# Designing a nanobody against RsfS

The target is the ribosomal silencing factor RsfS from Candidatus Cloacimonadota.

Target sequence: MEPKLEEKVASIINWMKEKKAENIVSINVAGKSDYTDYLIICSGSGELHNRAIADNIKDKAEEHDFGKYAVEGYDNGVWILMDFIDIIVHIFTEEKRKYYEIEDIWNINSKRFSEKKEENGQR

Starting nanobody, numbered sequentially along the chain: QVQLVESGGGLVQPGGSLRLSCAASRSLSDFMVVGWYRQAPGKERESVASHIGLRYTLYADSVKGRFTISRDNAKNTVYLQMNSLKPEDTAVYYCTTIDKDTVERSWGQGTQVTVSS

Co-folded model of the target and the binder:
Amino acid sequence: MEPKLEEKVASIINWMKEKKAENIVSINVAGKSDYTDYLIICSGSGELHNRAIADNIKDKAEEHDFGKYAVEGYDNGVWILMDFIDIIVHIFTEEKRKYYEIEDIWNINSKRFSEKKEENGQR
Amino acid sequence: QVQLVESGGGLVQPGGSLRLSCAASRSLSDFMVVGWYRQAPGKERESVASHIGLRYTLYADSVKGRFTISRDNAKNTVYLQMNSLKPEDTAVYYCTTIDKDTVERSWGQGTQVTVSS
């Protein structure tokens, strides 16, 4: 009963928005990556906010039958990695996100992949 | 803090093999990232191979199928097995980590690999 990939991506983005995550980016890496199909990256305002974002994603993913997942870095709150196998979620404080440029850590050239910035502001 | 000590570099002919080692002063389970970068003369430092989190292993496209990262957790040591070496693999190879708790990166001093006839 696991949702289709695109539905899972859209759901995770919505759950990030519910907790007011900022700078949400999704990157389609299928065909250029052996380890996953999508990266979804966002920032909270701090450690507590990042953990709240992760909590909402975890709770909603369990409710919607997303299957097995793992979480790393929850306790630090600065960089939380949530592994849904076909989707990897990164929640960074803005400072660390700028410092590490997560796309470089994952060997991603954004010009070689479909990158989609998810609007998070008012119009 | 972590101390990272690389070894195993040297001069090798094209098509040869080398195995690099990186001994860490702490448990490898302390790190979100453990891996190898390299820097050739006149070029930027680039990722070669990395372990990320519990289960991800990544390779640069230029080394896939030729290089293998592995580790021995009991010895706090990360390895890079380099096969079918080419002149373009000539570089200083650096061991690197990102700490799970502090989210700070550390680097080793580097080891020279030279692939030449």
């Amino acid at each position: 009963m696991e949702p289709k990939l695109e539905e899972k991506v859209a759901s995770i983005i919505n759950w990030m928005k519910e907790k007011k995550a900022e700078n949400i980016v999704s990157i389609n890496v299928a065909g250029k990556s052996d380890y996953t199909d999508y990266l979804i990256i966002c920032s909270g305002s701090g450690e507590l906010h990042n953990r709240a974002i992760a909590d909402n994603i975890k709770d909603k993913a369990e409710e919607h039958d997303f299957g097995k997942y793992a979480v790393e870095g929850y306790d630090n709150g600065v960089w939380i990695l949530m592994d849904f196998i076909d989707i990897i979620v990164h929640i960074f404080t803005e400072e660390k996100r700028k410092y590490y440029e997560i796309e470089d850590i994952w060997n991603i050239n954004s010009k070689r992949f479909s990158e989609k910035k998810e609007e998070n502001g008012q119009r | 803090q972590v101390q990272l000590v690389e070894s195993g570099g040297g001069l090798v002919q094209p098509g040869g093999s080398l195995r690099l080692s990186c001994a860490a002063s702490r448990s490898l389970s302390d790190f979100m990232v453990v891996g190898w970068y390299r820097q050739a003369p006149g070029k930027e430092r680039e990722s070669v191979a990395s372990h990320i989190g519990l289960r991800y292993t990544l390779y640069a496209d230029s080394v896939k199928g030729r290089f293998t990262i592995s580790r021995d957790n009991a010895k706090n040591t990360v390895y890079l097995q380099m096969n079918s070496l080419k002149p373009e693999d000539t570089a200083v190879y650096y061991c690197t980590t990102i700490d799970k708790d502090t989210v700070e990166r550390s680097w080793g001093q580097g080891t020279q690999v030279t692939v030449s006839s």

All structures and binding outcomes here are computational predictions, not measurements.

## The CDR3 and CDR2 loops

The first step, with the starting design as the reference, was R105I in CDR3. The binder's arginine had rested against target Y100 and made a backbone hydrogen bond to it. Predicted affinity was essentially unchanged. Isoleucine kept the packing without the bond, and the nanobody shifted, trading contacts elsewhere. The arginine appeared dispensable.

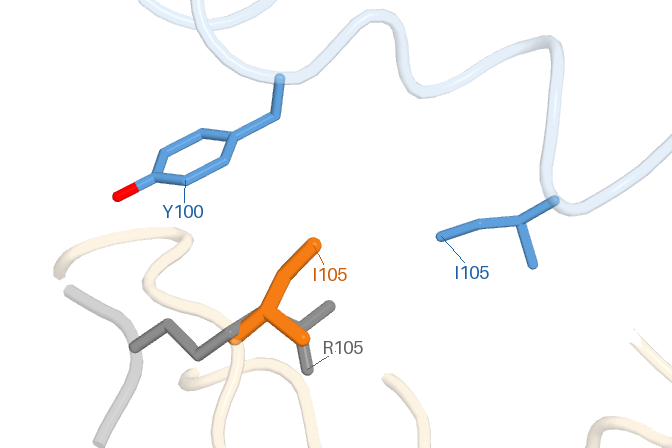
R105I beside target Y100 and I105, with the old side chain gray, the new one orange and target residues blue. Throughout, dashed lines are the polar contacts of just the one model drawn; some don't hold up in repeat predictions, and the text doesn't count them.

Step 2, G53K, replaced a CDR2 glycine that only grazed target E72. The edit was computed to be neutral. Lysine formed a salt bridge with that glutamate, but the pose moved and binder L54 lost its backbone hydrogen bond to the same residue. Gain and loss may have cancelled.

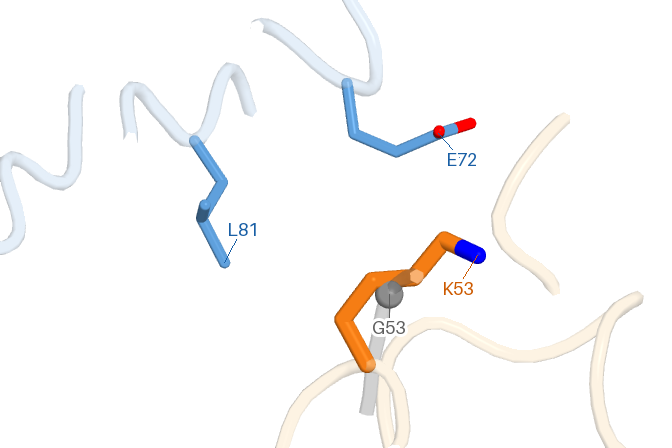
G53K with target E72 and L81.

Step 3 was T102P in CDR3, where threonine had lightly brushed target K96. The variant underperformed in silico. Proline found no lasting contact, and binder V103 came away from target K96. Proline restricts the backbone, so it may have bent the loop unfavorably.

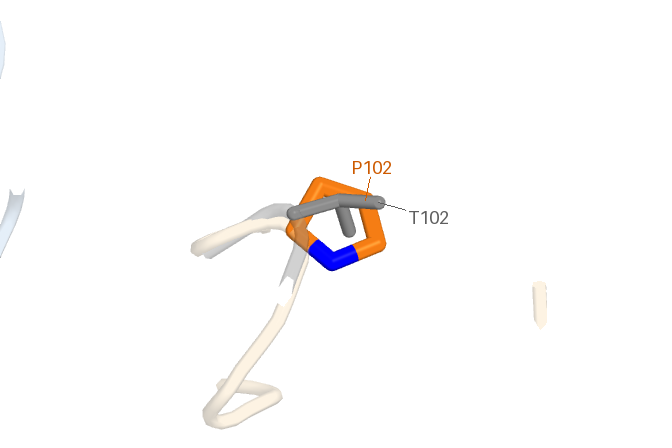
T102P, with no target residue near enough to be drawn.

## CDR2 and the surface around target I88 and W106

Step 4 combined Y56L and L58V. The binder's tyrosine had lain against target Y35, D83, I88 and W106 and hydrogen-bonded to D83, while its leucine also touched W106. Predicted affinity increased, and this design became the reference. L56 retained target I88 and W106, V58 retained W106, and framework D61 gained a salt bridge with target K32. Smaller hydrophobic side chains may have let the loop settle better, though neither edit can be credited alone.

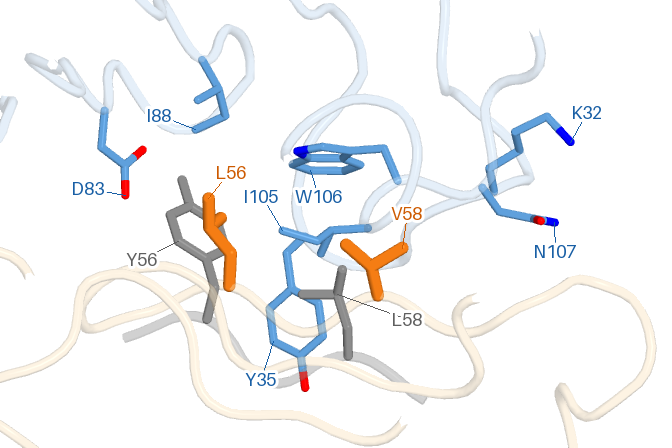
Y56L and L58V amid target K32, Y35, D83, I88 and W106.

In step 5, L56W replaced the leucine lying on target I88 and W106. This was computed to be unfavorable. Tryptophan kept both partners, reached target V29, S33, Y35, T36 and L39, and hydrogen-bonded to S33. Broader contact was therefore no guarantee of benefit; the ring may have been too bulky to sit comfortably.

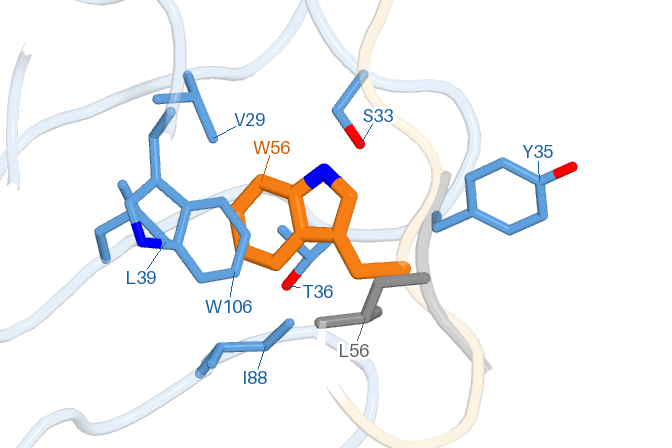
L56W among target V29, S33, Y35, T36, L39, I88 and W106.

Step 6, V58M, lengthened the other binder side chain resting on target W106. Predicted affinity decreased. Methionine lay against target S33 instead, probably a poor exchange of an aromatic surface for a small polar one.

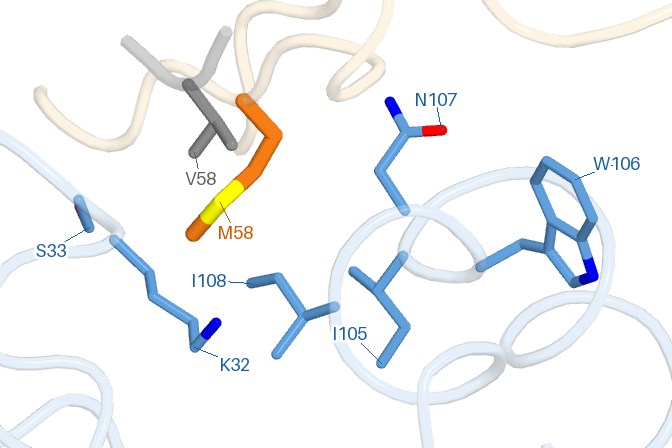
V58M near target S33, I105 and W106.

## The strands carrying target E72, W79 and D83

Step 7 paired L54F in CDR2 with V103L in CDR3. Binder L54 had packed against target E72 and bonded to it through the backbone, while V103 sat on target V78 and W79. The pair underperformed the reference in silico. Both kept their contacts; F54 added target A70, and L103 added packing and a backbone hydrogen bond with target Y100. These contacts did not explain the decline, and neither edit was tested alone.

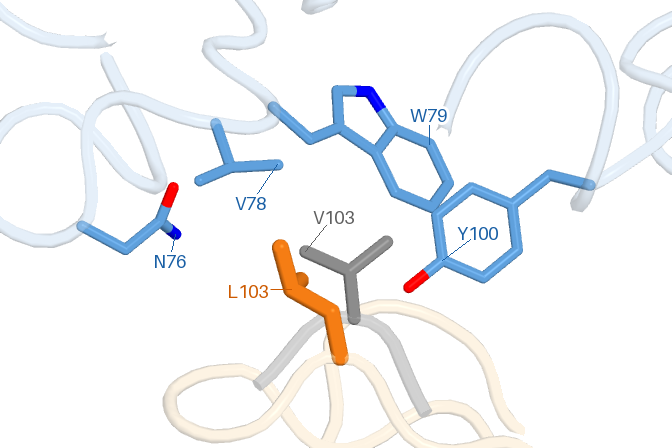
V103L with target N76, V78, W79 and Y100.

Step 8 was R55I. This CDR2 arginine had formed a salt bridge with target D83, hydrogen-bonded to the backbone of target Y35 and I85, and leaned on I85. Predicted affinity decreased sharply. Isoleucine scarcely reached target Y35 and D83, and binder T57 lost its hold on Y35. A short nonpolar side chain could supply neither the charge nor the hydrogen bonds, which likely accounted for much of the loss.

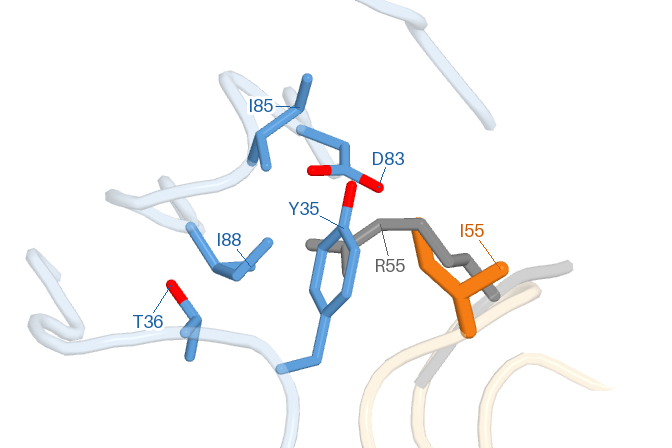
R55I facing target Y35, D83 and I85.

Step 9, G53V, returned to the glycine at the edge of target E72. The edit was computed to be unfavorable. Valine packed against that glutamate, but binder M32 lost contact with it, L54 lost its backbone bond, and D61 lost its bridge to target K32. Both side chains tried here disturbed the L54 bond, and valine, unlike lysine, brought no compensating charge.

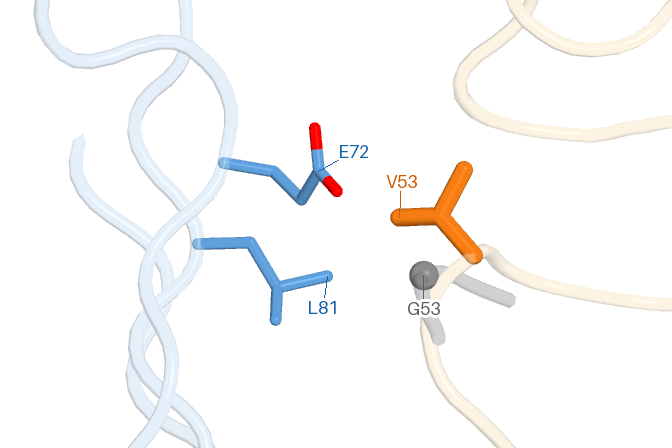
G53V beside target E72 and L81.

In step 10, L54E replaced the leucine that lay against target E72 and bonded to it through the backbone. The variant matched the reference in silico and was not kept. Packing and the backbone bond survived despite the neighboring negative charges, suggesting that the main chain mattered more here than the side chain.

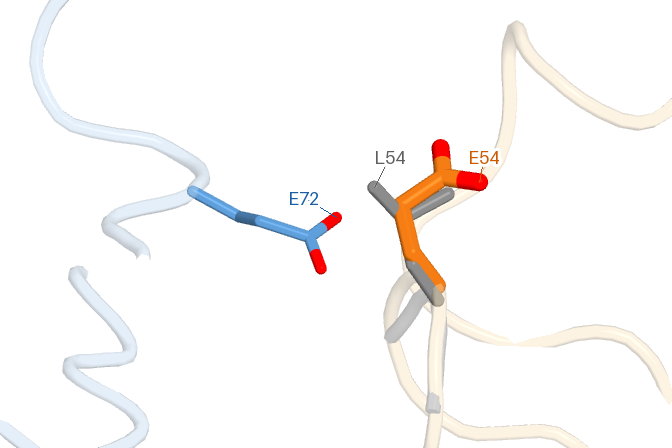
L54E next to target E72.

Step 11, R55H, again changed the arginine linking the binder to target D83, Y35 and I85. Predicted affinity decreased. Histidine touched target Y35 and hydrogen-bonded to D83, but the salt bridge and the bonds to the target backbone disappeared. Shorter and mostly uncharged, it seemed only a partial substitute.

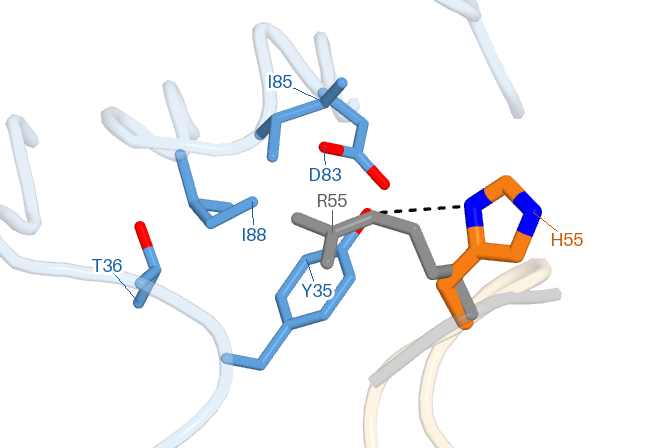
R55H with target Y35, D83 and I85.

## CDR3 along target N76, W79 and Y100

Step 12 was V103Y, at the binder valine resting on target V78 and W79. It was computed to be strongly unfavorable. Tyrosine touched target N76, V78 and Y100, with a backbone bond to Y100, but no longer packed against W79. The ring was probably too large for the valine's niche. The decline in step 7 was compatible with a size limit, without proving one.

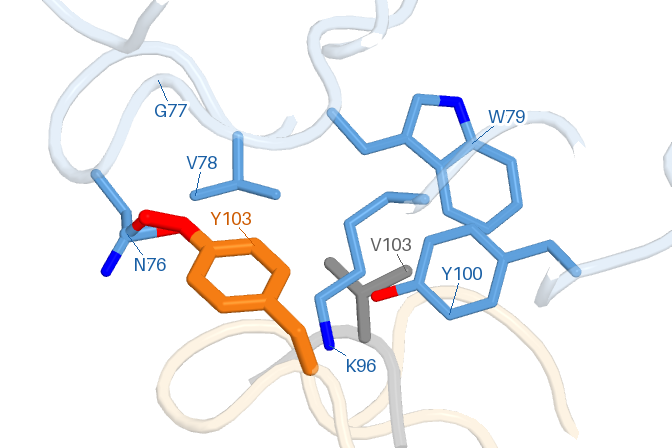
V103Y among target N76, V78, W79 and Y100.

Step 13, D101L, changed a binder aspartate that only skimmed target N76. Predicted affinity held steady, and the reference stayed. Leucine was just as loosely engaged, as might be expected at an exposed edge of the interface.

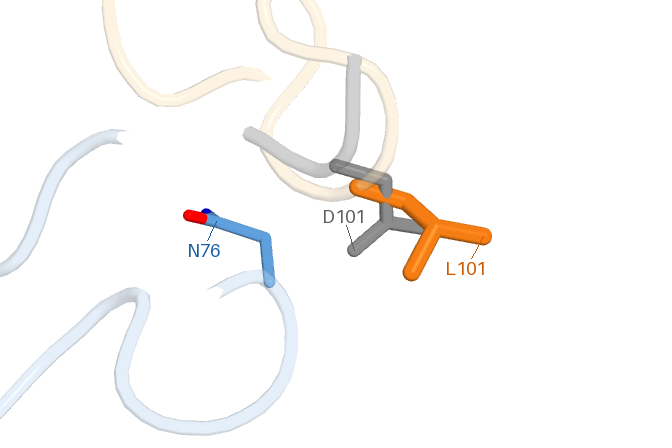
D101L near target N76.

Step 14 introduced I98N, where the binder's isoleucine had rested on target W79. The variant outperformed the reference in silico and replaced it. Asparagine still lay against the tryptophan, while binder V103 gained target F92 and K96, and L56 gained target T36. Binder K100 lost its backbone bond to target N76. The benefit may have come from a better seating of CDR3 as a whole.

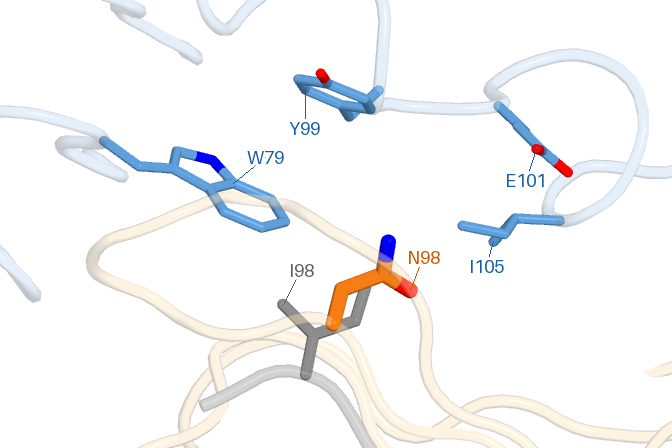
I98N with target W79, Y99, E101 and I105.

Step 15 was D101E. In the new reference, this binder aspartate touched target N76 and hydrogen-bonded to it. The edit was computed to make little difference and was not carried forward. Glutamate kept the contact but lost the bond, while binder K64 gained a salt bridge with target D34. As with leucine, the position seemed tolerant.

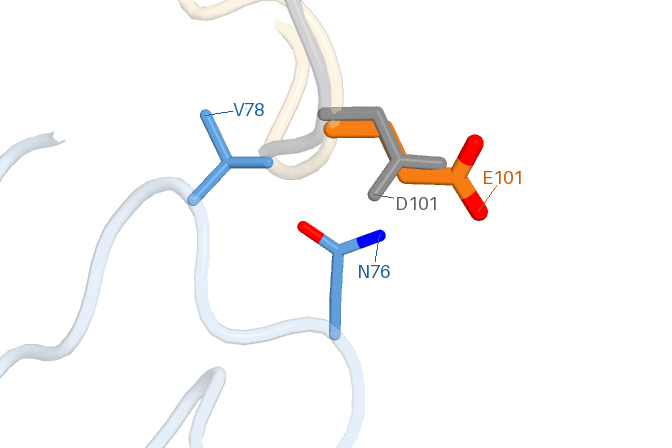
D101E beside target N76 and V78.

## Target E72 and the helical surface around target I105

Step 16, L54H, revisited the binder leucine with its packing and backbone bond to target E72. Predicted affinity stayed about level, so leucine remained. Histidine preserved both interactions and added a side-chain hydrogen bond to the glutamate. An exposed bond of this kind competes with water and may have contributed little.

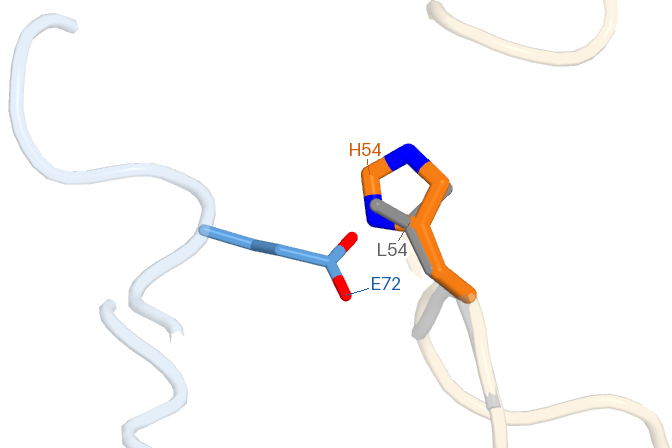
L54H against target E72.

Step 17 was R105T. By now this binder arginine lay against target E101 and formed a salt bridge with it. The edit was computed to be favorable and gave a new reference. Threonine only brushed target Y100, but framework Y37 gained a hydrogen bond to target D104, and both Y37 and S47 of the binder packed against target I105. Some contacts lapsed, including the bridge from binder K100 to target E72. A small polar residue may have let the framework approach the target helix. Isoleucine had brought no such benefit, although it was tested in an earlier background.

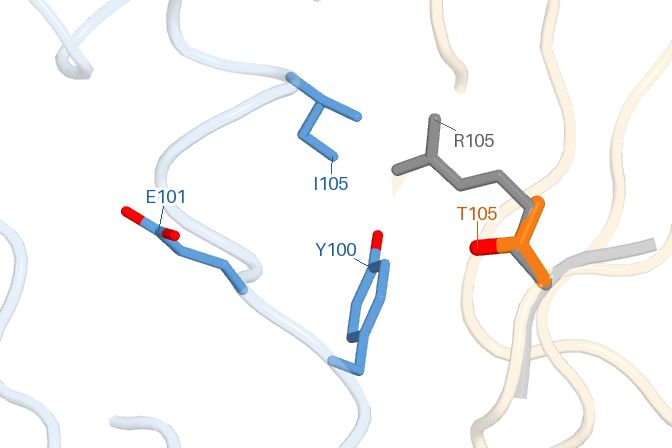
R105T near target Y100, E101 and I105.

Step 18, I52S, changed the CDR2 isoleucine nestled against target I105 and W106. The variant underperformed in silico by a wide margin. Serine left both and barely reached target L81. Binder Y37 and S47 also lost target I105, and Y37 lost its bond to target D104, although S47 picked up that aspartate. The isoleucine probably anchored a hydrophobic cluster that serine was too small and polar to support.

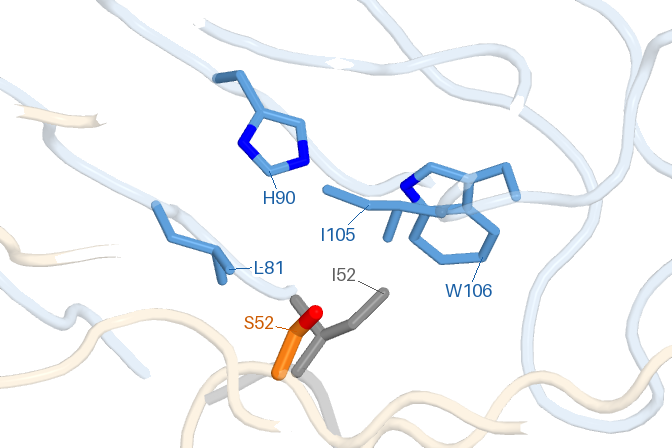
I52S with target L81, H90, I105 and W106.

## The site around target D83

Step 19 was R55L, at the binder arginine that paired with target D83 and bonded to the backbone of target Y35 and I85. Predicted affinity decreased. Leucine only packed against target Y35, and binder T57 lost that tyrosine, as it had with isoleucine and histidine. Hydrophobic contact apparently could not replace the arginine's polar network.

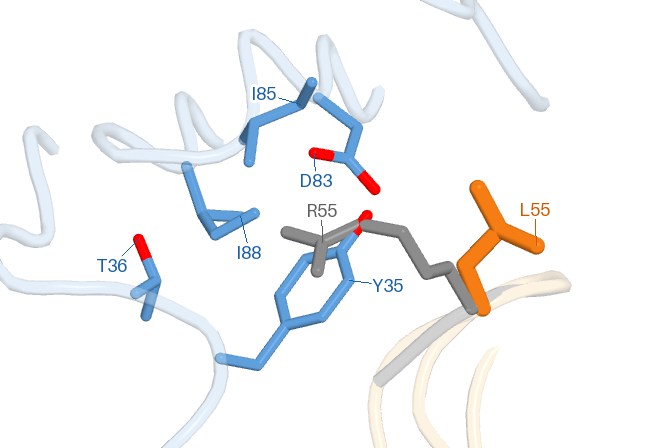
R55L beside target Y35, D83 and I85.

## What the target wants

The best design was the reference from step 17, carrying Y56L, L58V, I98N and R105T. It far outperformed the starting nanobody in silico, and its interface was modelled with confidence.

Final sequence: QVQLVESGGGLVQPGGSLRLSCAASRSLSDFMVVGWYRQAPGKERESVASHIGLRLTVYADSVKGRFTISRDNAKNTVYLQMNSLKPEDTAVYYCTTNDKDTVETSWGQGTQVTVSS

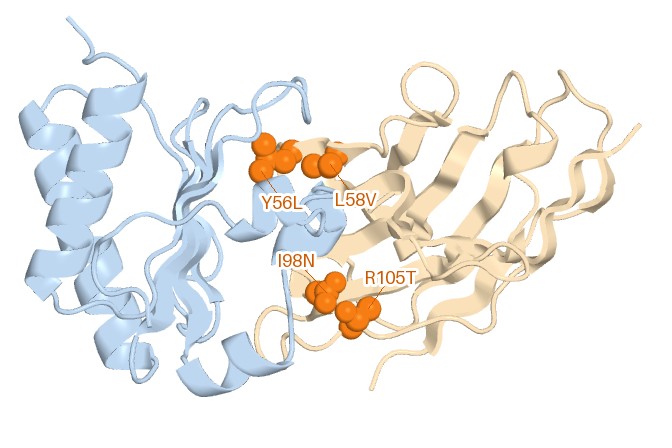
The final complex, with the target pale blue, the binder pale orange and side chains differing from the start as orange spheres.

The predictions favored a hydrophobic core with a specific polar anchor. In CDR2, they called for arginine at binder position 55, pairing with target D83 and reaching the nearby backbone, and a hydrophobic residue such as isoleucine at 52, against target I105 and W106. Modest aliphatic side chains suited binder positions 56 and 58, with leucine on target Y35 and I88 and valine on target W106.

In CDR3, they favored a compact valine at 103, among target W79, F92, K96 and Y100. Asparagine suited binder position 98, where in the final model it lay on target W79 and hydrogen-bonded to target Y100. Threonine was preferred at 105, accompanied by framework contacts with the target helix. Binder M32 and V33 also covered target W79 but were never varied.

Binder positions 54 and 101 tolerated the single edits tried, with every variant at 54 keeping the backbone bond to target E72. The predictions argued against replacing binder R55, shrinking I52 to serine, placing large aromatics at 56 or 103, or introducing methionine at 58, valine at 53 or proline at 102.